Designing a minibinder against an NADH:quinone oxidoreductase chain G-like protein

The target is the NADH:quinone oxidoreductase I chain G-like protein of Arcobacteraceae, or possibly one domain of it.

Target sequence: MKIIENYDYILSIGTFFEDEELKNSLQKACKNGTNFTYMHPIDNFELKKIYTQFIKYEVGSEEGICVLILDTFVKNCDKTTQNFINNLDLGYISAESSAGEEEFEEAYESYKNSNFKLLIIGNDIKNHERVENIIKLLATIKKYTDFEVLFLDEDLQNKFNSFENFELEDIEDLKSFNGTLVYSLFGTDKSFLLASQTFANIAKAKDGENIEIISKNDKLKRVLKIDETLTGTIAILNVENVANEYRYKQVKIEKE

Starting binder, 63 residues: NEELAEEVLERLEERLKKMIERYENFMEKNPDNDAALEAYRIKFAKKLKNLIRYFENELEEEQ

Backbone model:
């Protein structure tokens, strides 16, 4: 386990912190004064007591989030990198990711006032179609900031550590995921789809109902369970094995 | 600087047009689902706020 307790600023992208050992280490760091900026599409009620800032971003916009971090946190860089930053359509990226300039400025102030800075990259990016450019953006951030970068996935960490002599790619249009979504997590209770009241209203389904969760190539049966700690249009699907695909899926909900 | 402000506003107009087109497409695909439309409207409002904020800062820097 990386010793995250040695850092007094932590910024995370792409993890819900479902791993109990990692979450416990994070809680210890925050109790000792670490400032923690949690960035994710889904707020985590258990983290509310320990994060200093939650930045909610749109599903699929992780490349854009990395670009906004690059723009905000890199204050000095070589000319090639500066030209890349100067040509970014930051208004588009900020709008499509739903993460605003003021939120990143607040995060930068916490970073600036800290001595040991850690950027945690969660497993949400592992099967992201733009993962290669995301890693390049993170390598550029590492090069020109004081961040250490920790990937929760060992293979991605190894790929990141070996990245040299690359060119940043132009940012493609950010993918948009609208409507009802499910987020896959490893979990022991696989009876339910955990959803907000908003999700249930959109699905036209009630707490306790038997439902079918229909995605492009799959159909699952679950009981809808309202979880009062959840908000928005993303429900949590506990699975035995997190598939080798992007963790978010657009779904249609049908009653049995 | 007047030319730069016009370029900023033209980019804003282009992005607004695209956002509105996506919203119209979502409405067409989700007729009679008021909850889905309300959730989209909330998301659209946040996206619009972020877009406008960024362009306001660009215009301030040009002054």
């Amino acid at each position: 386990m990386k010793i995250i307790e040695n850092y007094d600023y932590i910024l995370s992208i792409g993890t819900f912190f479902e791993d109990e050992e990692l979450k416990n280490s994070l809680q210890k760091a925050c109790k000792n004064g670490t400032n923690f900026t949690y960035m994710h599409p889904i707020d985590n009620f258990e983290l509310k007591k320990i994060y200093t800032q939650f930045i909610k971003y749109e599903v699929g916009s992780e490349e854009g989030i990395c670009v906004l971090i690059l723009d905000t946190f890199v204050k000095n860089c070589d000319k090639t990198t500066q030209n890349f930053i100067n040509n970014l359509d930051l208004g588009y990226i900020s709008a499509e990711s739903s993460a605003g300039e003021e939120e990143f400025e607040e995060a930068y102030e916490s970073y600036k006032n800290s001595n040991f800075k850690l950027l945690i990259i969660g497993n949400d990016i592992k099967n992201h179609e733009r993962v290669e450019n995301i890693i390049k953006l993170l390598a550029t951030i590492k090069k020109y900031t004081d961040f250490e970068v920790l990937f929760l996935d060992e293979d991605l960490q190894n790929k990141f550590n070996s990245f040299e002599n690359f060119e940043l790619e132009d940012i493609e249009d950010l993918k948009s995921f609208n409507g009802t979504l499910v987020y896959s997590l490893f979990g022991t209770d696989k009876s339910f789809l955990l959803a907000s009241q908003t999700f249930a209203n959109i699905a036209k389904a009630k707490d306790g109902e038997n439902i079918e969760i229909i995605s492009k190539n799959d159909k699952l049966k679950r009981v809808l369970k309202i979880d009062e700690t959840l908000t928005g249009t993303i429900a949590i699907l506990n699975v035995e094995n997190v598939a080798n695909e992007y963790r978010y899926k657009q779904v249609k909900i049908e009653k049995e | 600087n007047e030319e730069l402000a016009e370029e900023v506003l033209e980019r804003l107009e282009e992005r607004l047009k695209k956002m509105i087109e996506r919203y119209e497409n979502f409405m067409e695909k989700n007729p009679d689902n008021d909850a889905a439309l309300e959730a989209y409207r909330i998301k659209f409002a946040k996206k619009l706020k972020n877009l406008i904020r960024y362009f306001e800062n660009e215009l301030e820097e040009e002054q």

The site centers on the target's helices and loops from Asp89 to Glu105, where small residues lie among acidic ones. It extends to target Glu58, the loop around Asn178 and the helix bearing Ile202. The binder faces it with two helices.

All structures and binding outcomes here are computed, and none is measured. Each variant is made from, and compared with, the incumbent, the best design so far.

1. Q: Do Arg22Asn and Lys47Arg leave predicted binding increased, decreased or unchanged? A: About unchanged, so the starting design stays. In the binder's first helix, Asn22 gives up the salt bridge to target Glu96. In the second, Arg47 pairs with target Glu58 instead of Glu96 and still rests against Ala95. The new pairing may offset the losses.

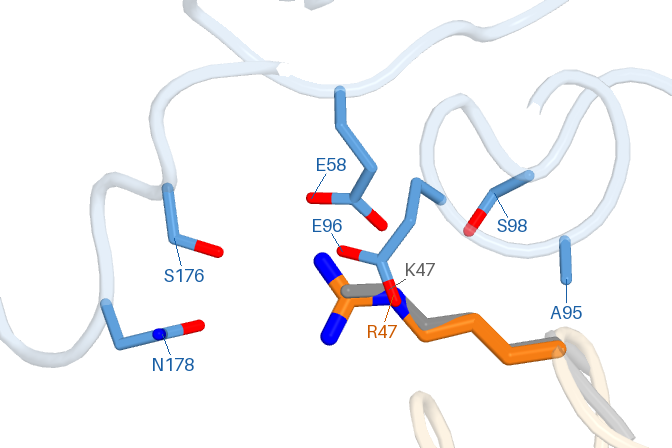
Lys47Arg, with the old side chain gray, the new one orange, and target residues including Glu58, Ala95 and Glu96 blue. Throughout, dashed lines are the polar contacts of just the one model drawn; the text goes by what most predictions agree on, which may be fewer bonds.

2. Q: Does predicted binding rise after Asn50Tyr? A: Yes, it rises, and Tyr50 is carried forward. Asn50, in the second helix, only grazes the target. Tyrosine lies along target Ser98, Ala99 and Gly100 and hydrogen-bonds to Glu103 and the Ser98 backbone. Its broad ring plausibly suits this loop of small residues, outweighing hydrogen bonds lost by binder Lys43 and Lys46.

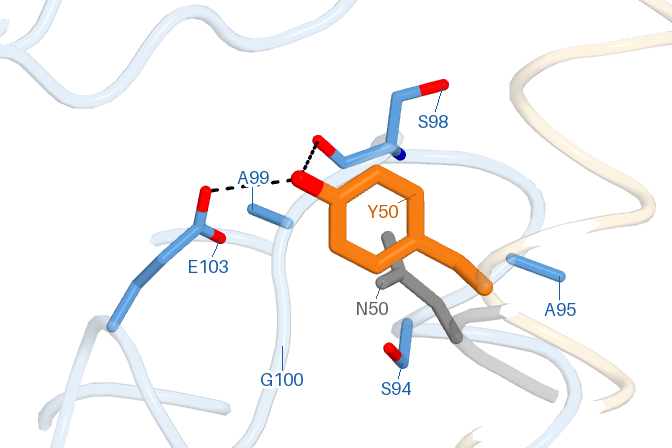
Asn50Tyr beside target Ser98, Ala99, Gly100 and Glu103.

3. Q: Would a variant with Ala36Leu and Asn57Arg be expected to bind more weakly than the incumbent, or more strongly? A: More strongly, most likely, and both are kept. Early in the second helix, Leu36 fits against target Gly179 and Ile202, where alanine made little contact. Near the other end, Arg57 replaces a hydrogen bond to target Glu101 with salt bridges to Asp71 and Glu101. Fuller packing, charge pairing or both could account for the gain.

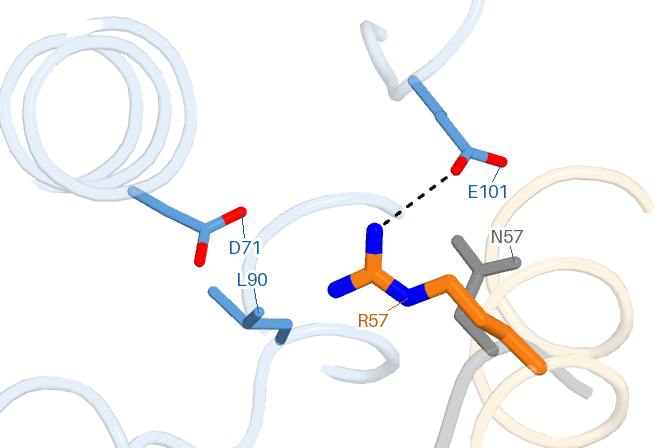
Asn57Arg near target Asp71, Leu90 and Glu101, with the old binder laid onto the new pose.

4. Q: Do Tyr54His and Arg57His compromise recognition of the target? A: No, predicted recognition is essentially unaffected, and the incumbent stays. His54, in the second helix, keeps a ring against target Leu90 and Gly91 and hydrogen-bonds to Glu101. His57 loses arginine's salt bridges, which suggests they are dispensable in this setting.

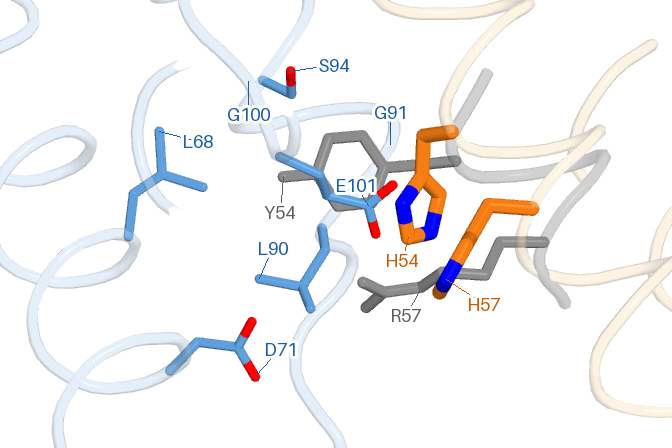
Tyr54His and Arg57His with target Asp71, Leu90, Gly91 and Glu101.

5. Q: Is modelled binding increased, decreased or unchanged by Ala35His and Tyr50Ala? A: Roughly unchanged, and neither is adopted. His35 touches target Asn201 and Ile202, as alanine does. Ala50 retains only target Ser94, losing the loop and Glu103, while binder Lys46 and Lys47 gain hydrogen bonds to target Ser98. These may compensate, so Tyr50 appears useful but replaceable.

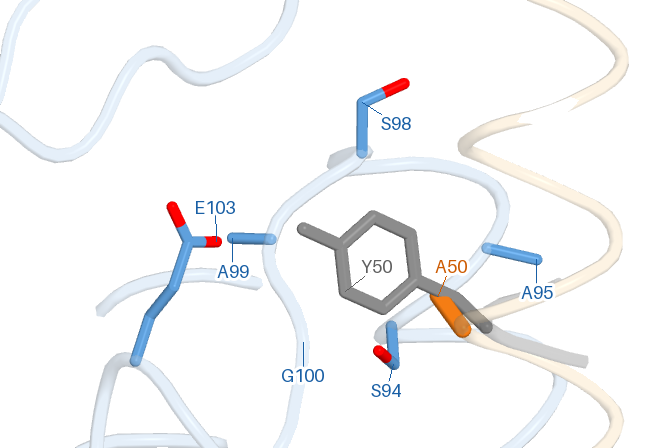
Tyr50Ala beside target Ser94, Ser98, Gly100 and Glu103.

6. Q: Does computed binding rise after Arg15Gly and Arg22Lys? A: Yes, it rises, and both join the incumbent. Lys22 preserves the salt bridge to target Glu96, adds another to Asp173 and hydrogen-bonds to Tyr92. Gly15 gives up target Asp89 and most contact with Tyr92, against which binder Lys18 now settles. Lysine's richer network is a plausible cause, although the substitutions are not tested apart.

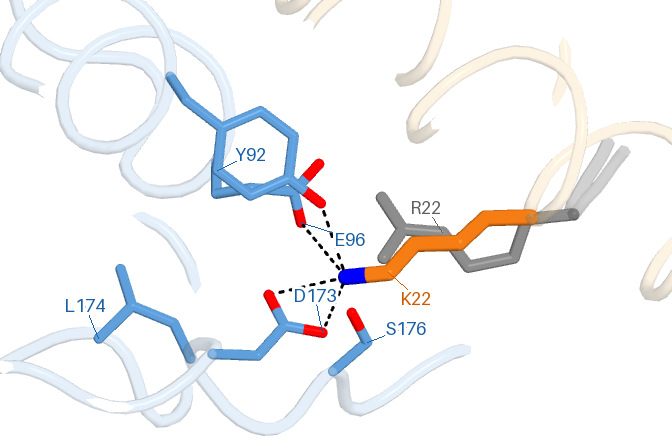
Arg22Lys among target Tyr92, Glu96 and Asp173.

7. Q: Would Lys46Gln with Lys47Phe make binding weaker or stronger? A: Much weaker, by prediction, so both are dropped. Midway along the second helix, Gln46 scarcely reaches target Ser98. Phe47 still meets target Glu58 and Ala95 but loses the salt bridge to Glu96, and binder Lys22 parts from target Asp173. An uncharged ring between acidic side chains is probably the main cost.

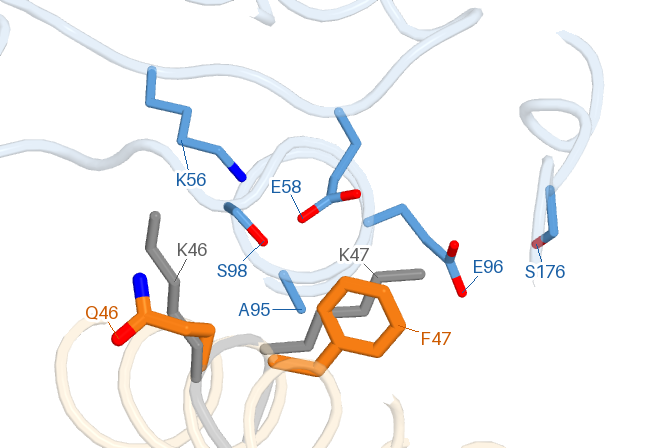
Lys46Gln and Lys47Phe with target Glu58, Ala95, Glu96 and Ser98.

8. Q: Do Leu36His and Lys43Tyr compromise recognition? A: Yes, modelled recognition suffers, and the incumbent stands. Lys43, in the second helix, forms a salt bridge with target Glu58 and hydrogen bonds with Asn178 and the Phe177 backbone. Tyrosine occupies that area without those bonds. His36 leaves target Ile202 and hydrogen-bonds to Thr180. Either the lost polar network or the lost nonpolar contact could be responsible.

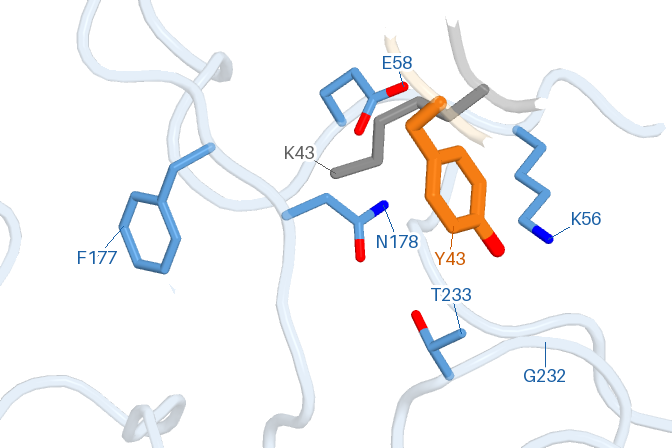
Lys43Tyr near target Glu58, Phe177, Asn178 and Thr233.

9. Q: Do Lys18Trp and Ala35Tyr increase predicted binding, decrease it or leave it unchanged? A: They decrease it and are discarded. Tyr35 meets the same target residues as alanine, Asn201 and Ile202. Trp18 extends from target Tyr92 to Glu96, while binder Lys22 loses its bonds to target Tyr92 and Asp173. The bulky indole may be crowding that lysine.

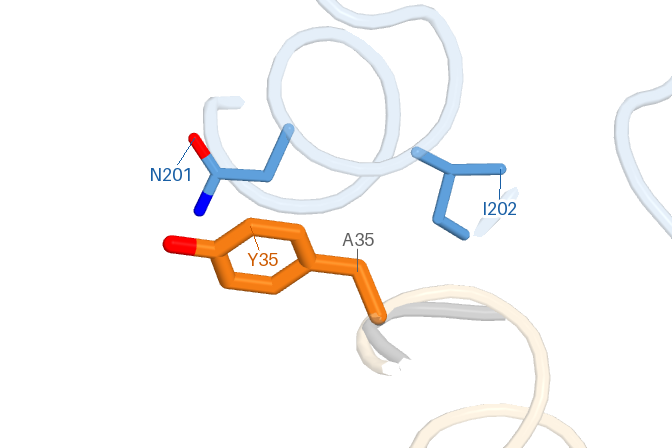
Ala35Tyr beside target Asn201 and Ile202.

10. Q: Is binding expected to rise after Leu51Tyr and Arg57His? A: No, it is expected to fall, and neither is kept. Tyr51, in the second helix, adds target Tyr92 to leucine's contacts with Gly91 and Ala95, but binder Lys18 and Lys22 lose their hold on that tyrosine. His57 forfeits salt bridges to target Glu101, Glu102 and Glu105. Since His57 is tolerated in variant 4, suspicion leans toward the larger residue at 51.

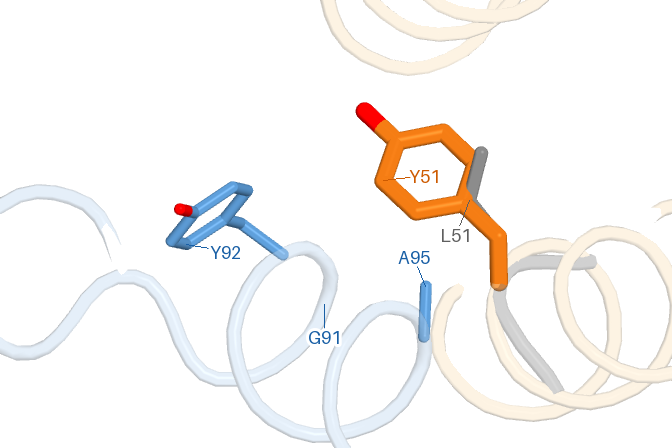
Leu51Tyr with target Gly91, Tyr92 and Ala95.

11. Q: Would the variant carrying Tyr54Met and Arg57Asn bind more weakly than the incumbent, or more strongly? A: More weakly, the prediction says, so it is set aside. Met54 retains tyrosine's target neighbors Leu90, Gly91 and Glu101 and adds Ser94. Asn57 trades the salt bridges for a hydrogen bond to target Glu101. This pair alone cannot distinguish loss of the ring from loss of the charge.

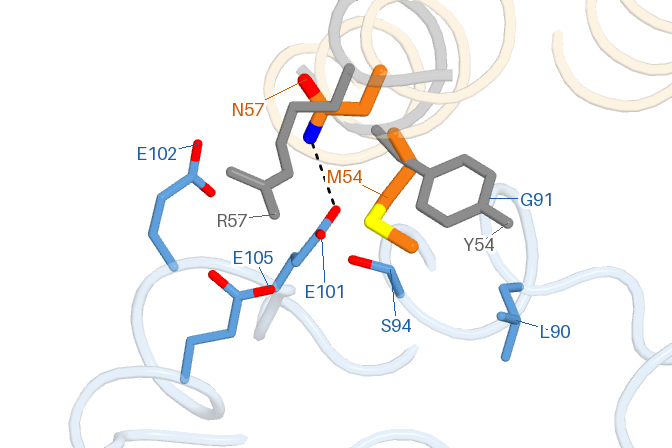
Tyr54Met and Arg57Asn near target Leu90, Gly91, Glu101, Glu102 and Glu105.

12. Q: Is recognition compromised by Lys43Ile and Lys47Phe? A: Yes, predicted recognition is severely compromised, and the incumbent remains. The lysines pair with target Glu58 and Glu96, respectively. The variant cannot be placed reliably on the target, so its contacts are unknown. Removing both charges probably leaves this acidic patch poorly matched, consistent with variant 7.

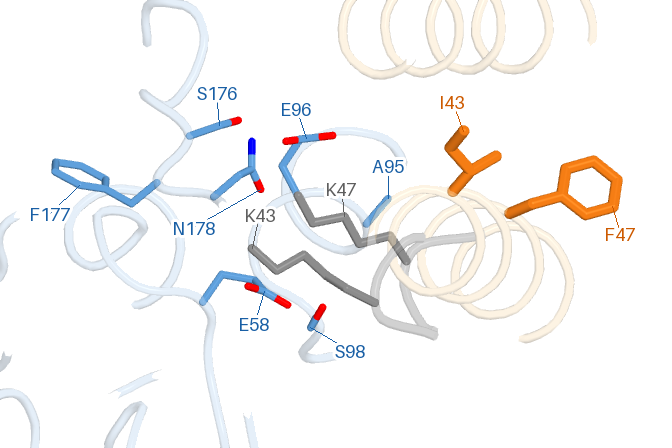
Lys43Ile and Lys47Phe near target Glu58, Glu96 and Asn178, with the variant laid onto the earlier design's pose.

13. Q: Is computed binding increased, decreased or unchanged with Lys46Ser? A: Essentially unchanged, and Lys46 stays. Serine nearly loses lysine's contact with target Ser98, so that contact seems to matter little. This points further toward Phe47 as the liability in variant 7.

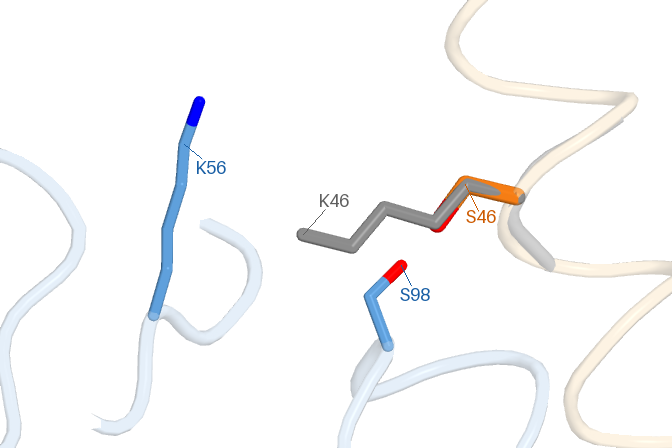
Lys46Ser beside target Lys56 and Ser98.

14. Q: Does modelled binding rise after Glu7Ala? A: No, it stays about flat, and the substitution is not adopted. Neither side chain at this first-helix position makes lasting contact with the target. Removing a negative charge away from the interface appears to offer little, even against an acidic site.

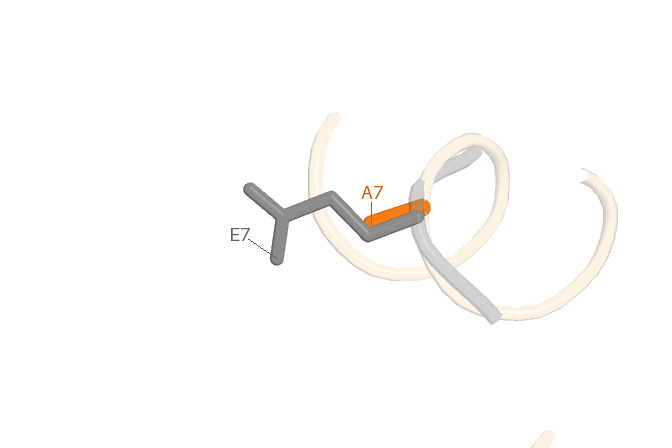
Glu7Ala, with no target residue close enough to be drawn.

15. Q: Would Lys22Thr be predicted to weaken binding or strengthen it? A: Weaken it, most likely, so Lys22 is retained. Short, uncharged threonine loses the links to target Tyr92, Glu96 and Asp173, which probably explains the drop. Asn22 may be tolerated in variant 1 because the arginine it replaces engages only target Glu96, or because Arg47 compensates.

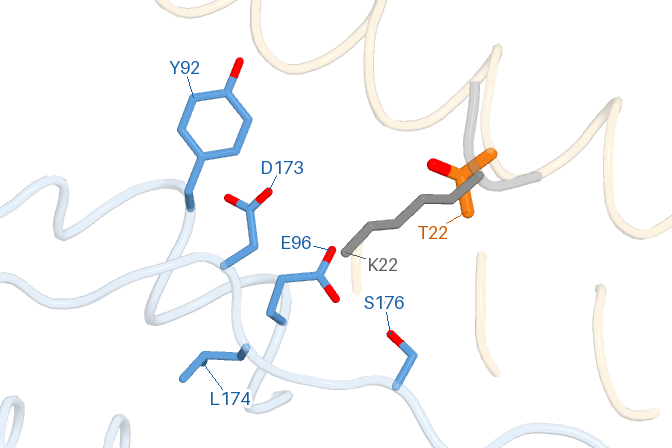
Lys22Thr among target Tyr92, Glu96 and Asp173.

16. Q: Do Lys18Phe and Leu51Val compromise recognition? A: Yes, computed recognition falls sharply, and both are rejected. Phe18 loses contact with target Tyr92, and the shorter Val51 reaches Gly91 but no longer Ala95. Binder Lys22 also loses its bonds to target Tyr92 and Asp173. Looser packing and a disturbed lysine network may both contribute.

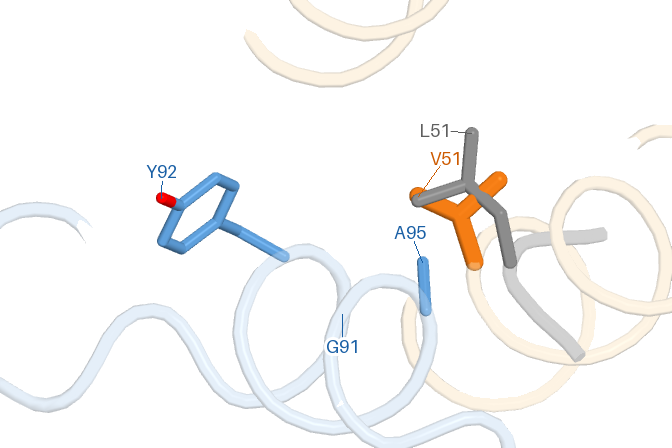
Leu51Val with target Gly91, Tyr92 and Ala95.

17. Q: Does Tyr54Met alone leave predicted binding increased, decreased or unchanged? A: Greatly decreased, so Tyr54 stays. Methionine keeps target Leu90 and Gly91 but exchanges Glu101 for Ser94. Binder Arg57 loses its bridge to target Glu102, and Lys22 its bonds to target Tyr92 and Asp173. With histidine tolerated in variant 4, a flat ring may be what seats the helix here. Variant 11 includes the same substitution yet suffers less, which the contacts do not clearly explain.

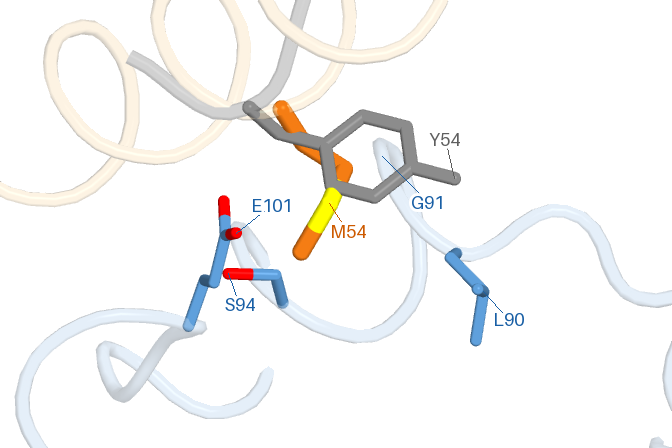
Tyr54Met beside target Leu90, Gly91, Ser94 and Glu101.

The best design overall is variant 6, which carries Arg15Gly, Arg22Lys, Ala36Leu, Asn50Tyr and Asn57Arg. It is predicted to bind far better than the start, and its interface is modelled with confidence.

Final sequence: NEELAEEVLERLEEGLKKMIEKYENFMEKNPDNDALLEAYRIKFAKKLKYLIRYFERELEEEQ

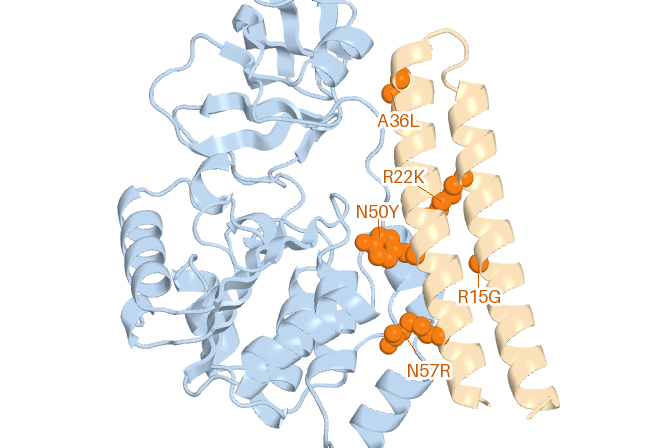
The whole final complex, with the target pale blue, the binder pale orange and side chains that differ from the start as orange spheres.

The predictions favor a binder that brings positive side chains directly to the target's acidic residues. Lys22 has the clearest support, linking target Tyr92, Glu96 and Asp173. Lys43 and Lys47 appear important opposite target Glu58 and Glu96, although they are changed only in paired substitutions. Arg57 complements the acidic patch around target Glu101, but its charge is not always needed.

For packing, the predictions favor a ring at binder position 54 over target Leu90 and Gly91, and leucine at 51 against target Gly91 and Ala95. Tyrosine improves on asparagine at 50, along the target's Ser98 loop, and leucine at 36 may help beside target Ile202. Binder positions 7 and 46 tolerate the small residues tried.

The predictions argue against methionine at binder position 54 and threonine at 22. On the less direct evidence of paired substitutions, they also disfavor hydrophobic or aromatic replacements for Lys43 and Lys47, aromatic residues at 18, and either tyrosine or valine in place of Leu51.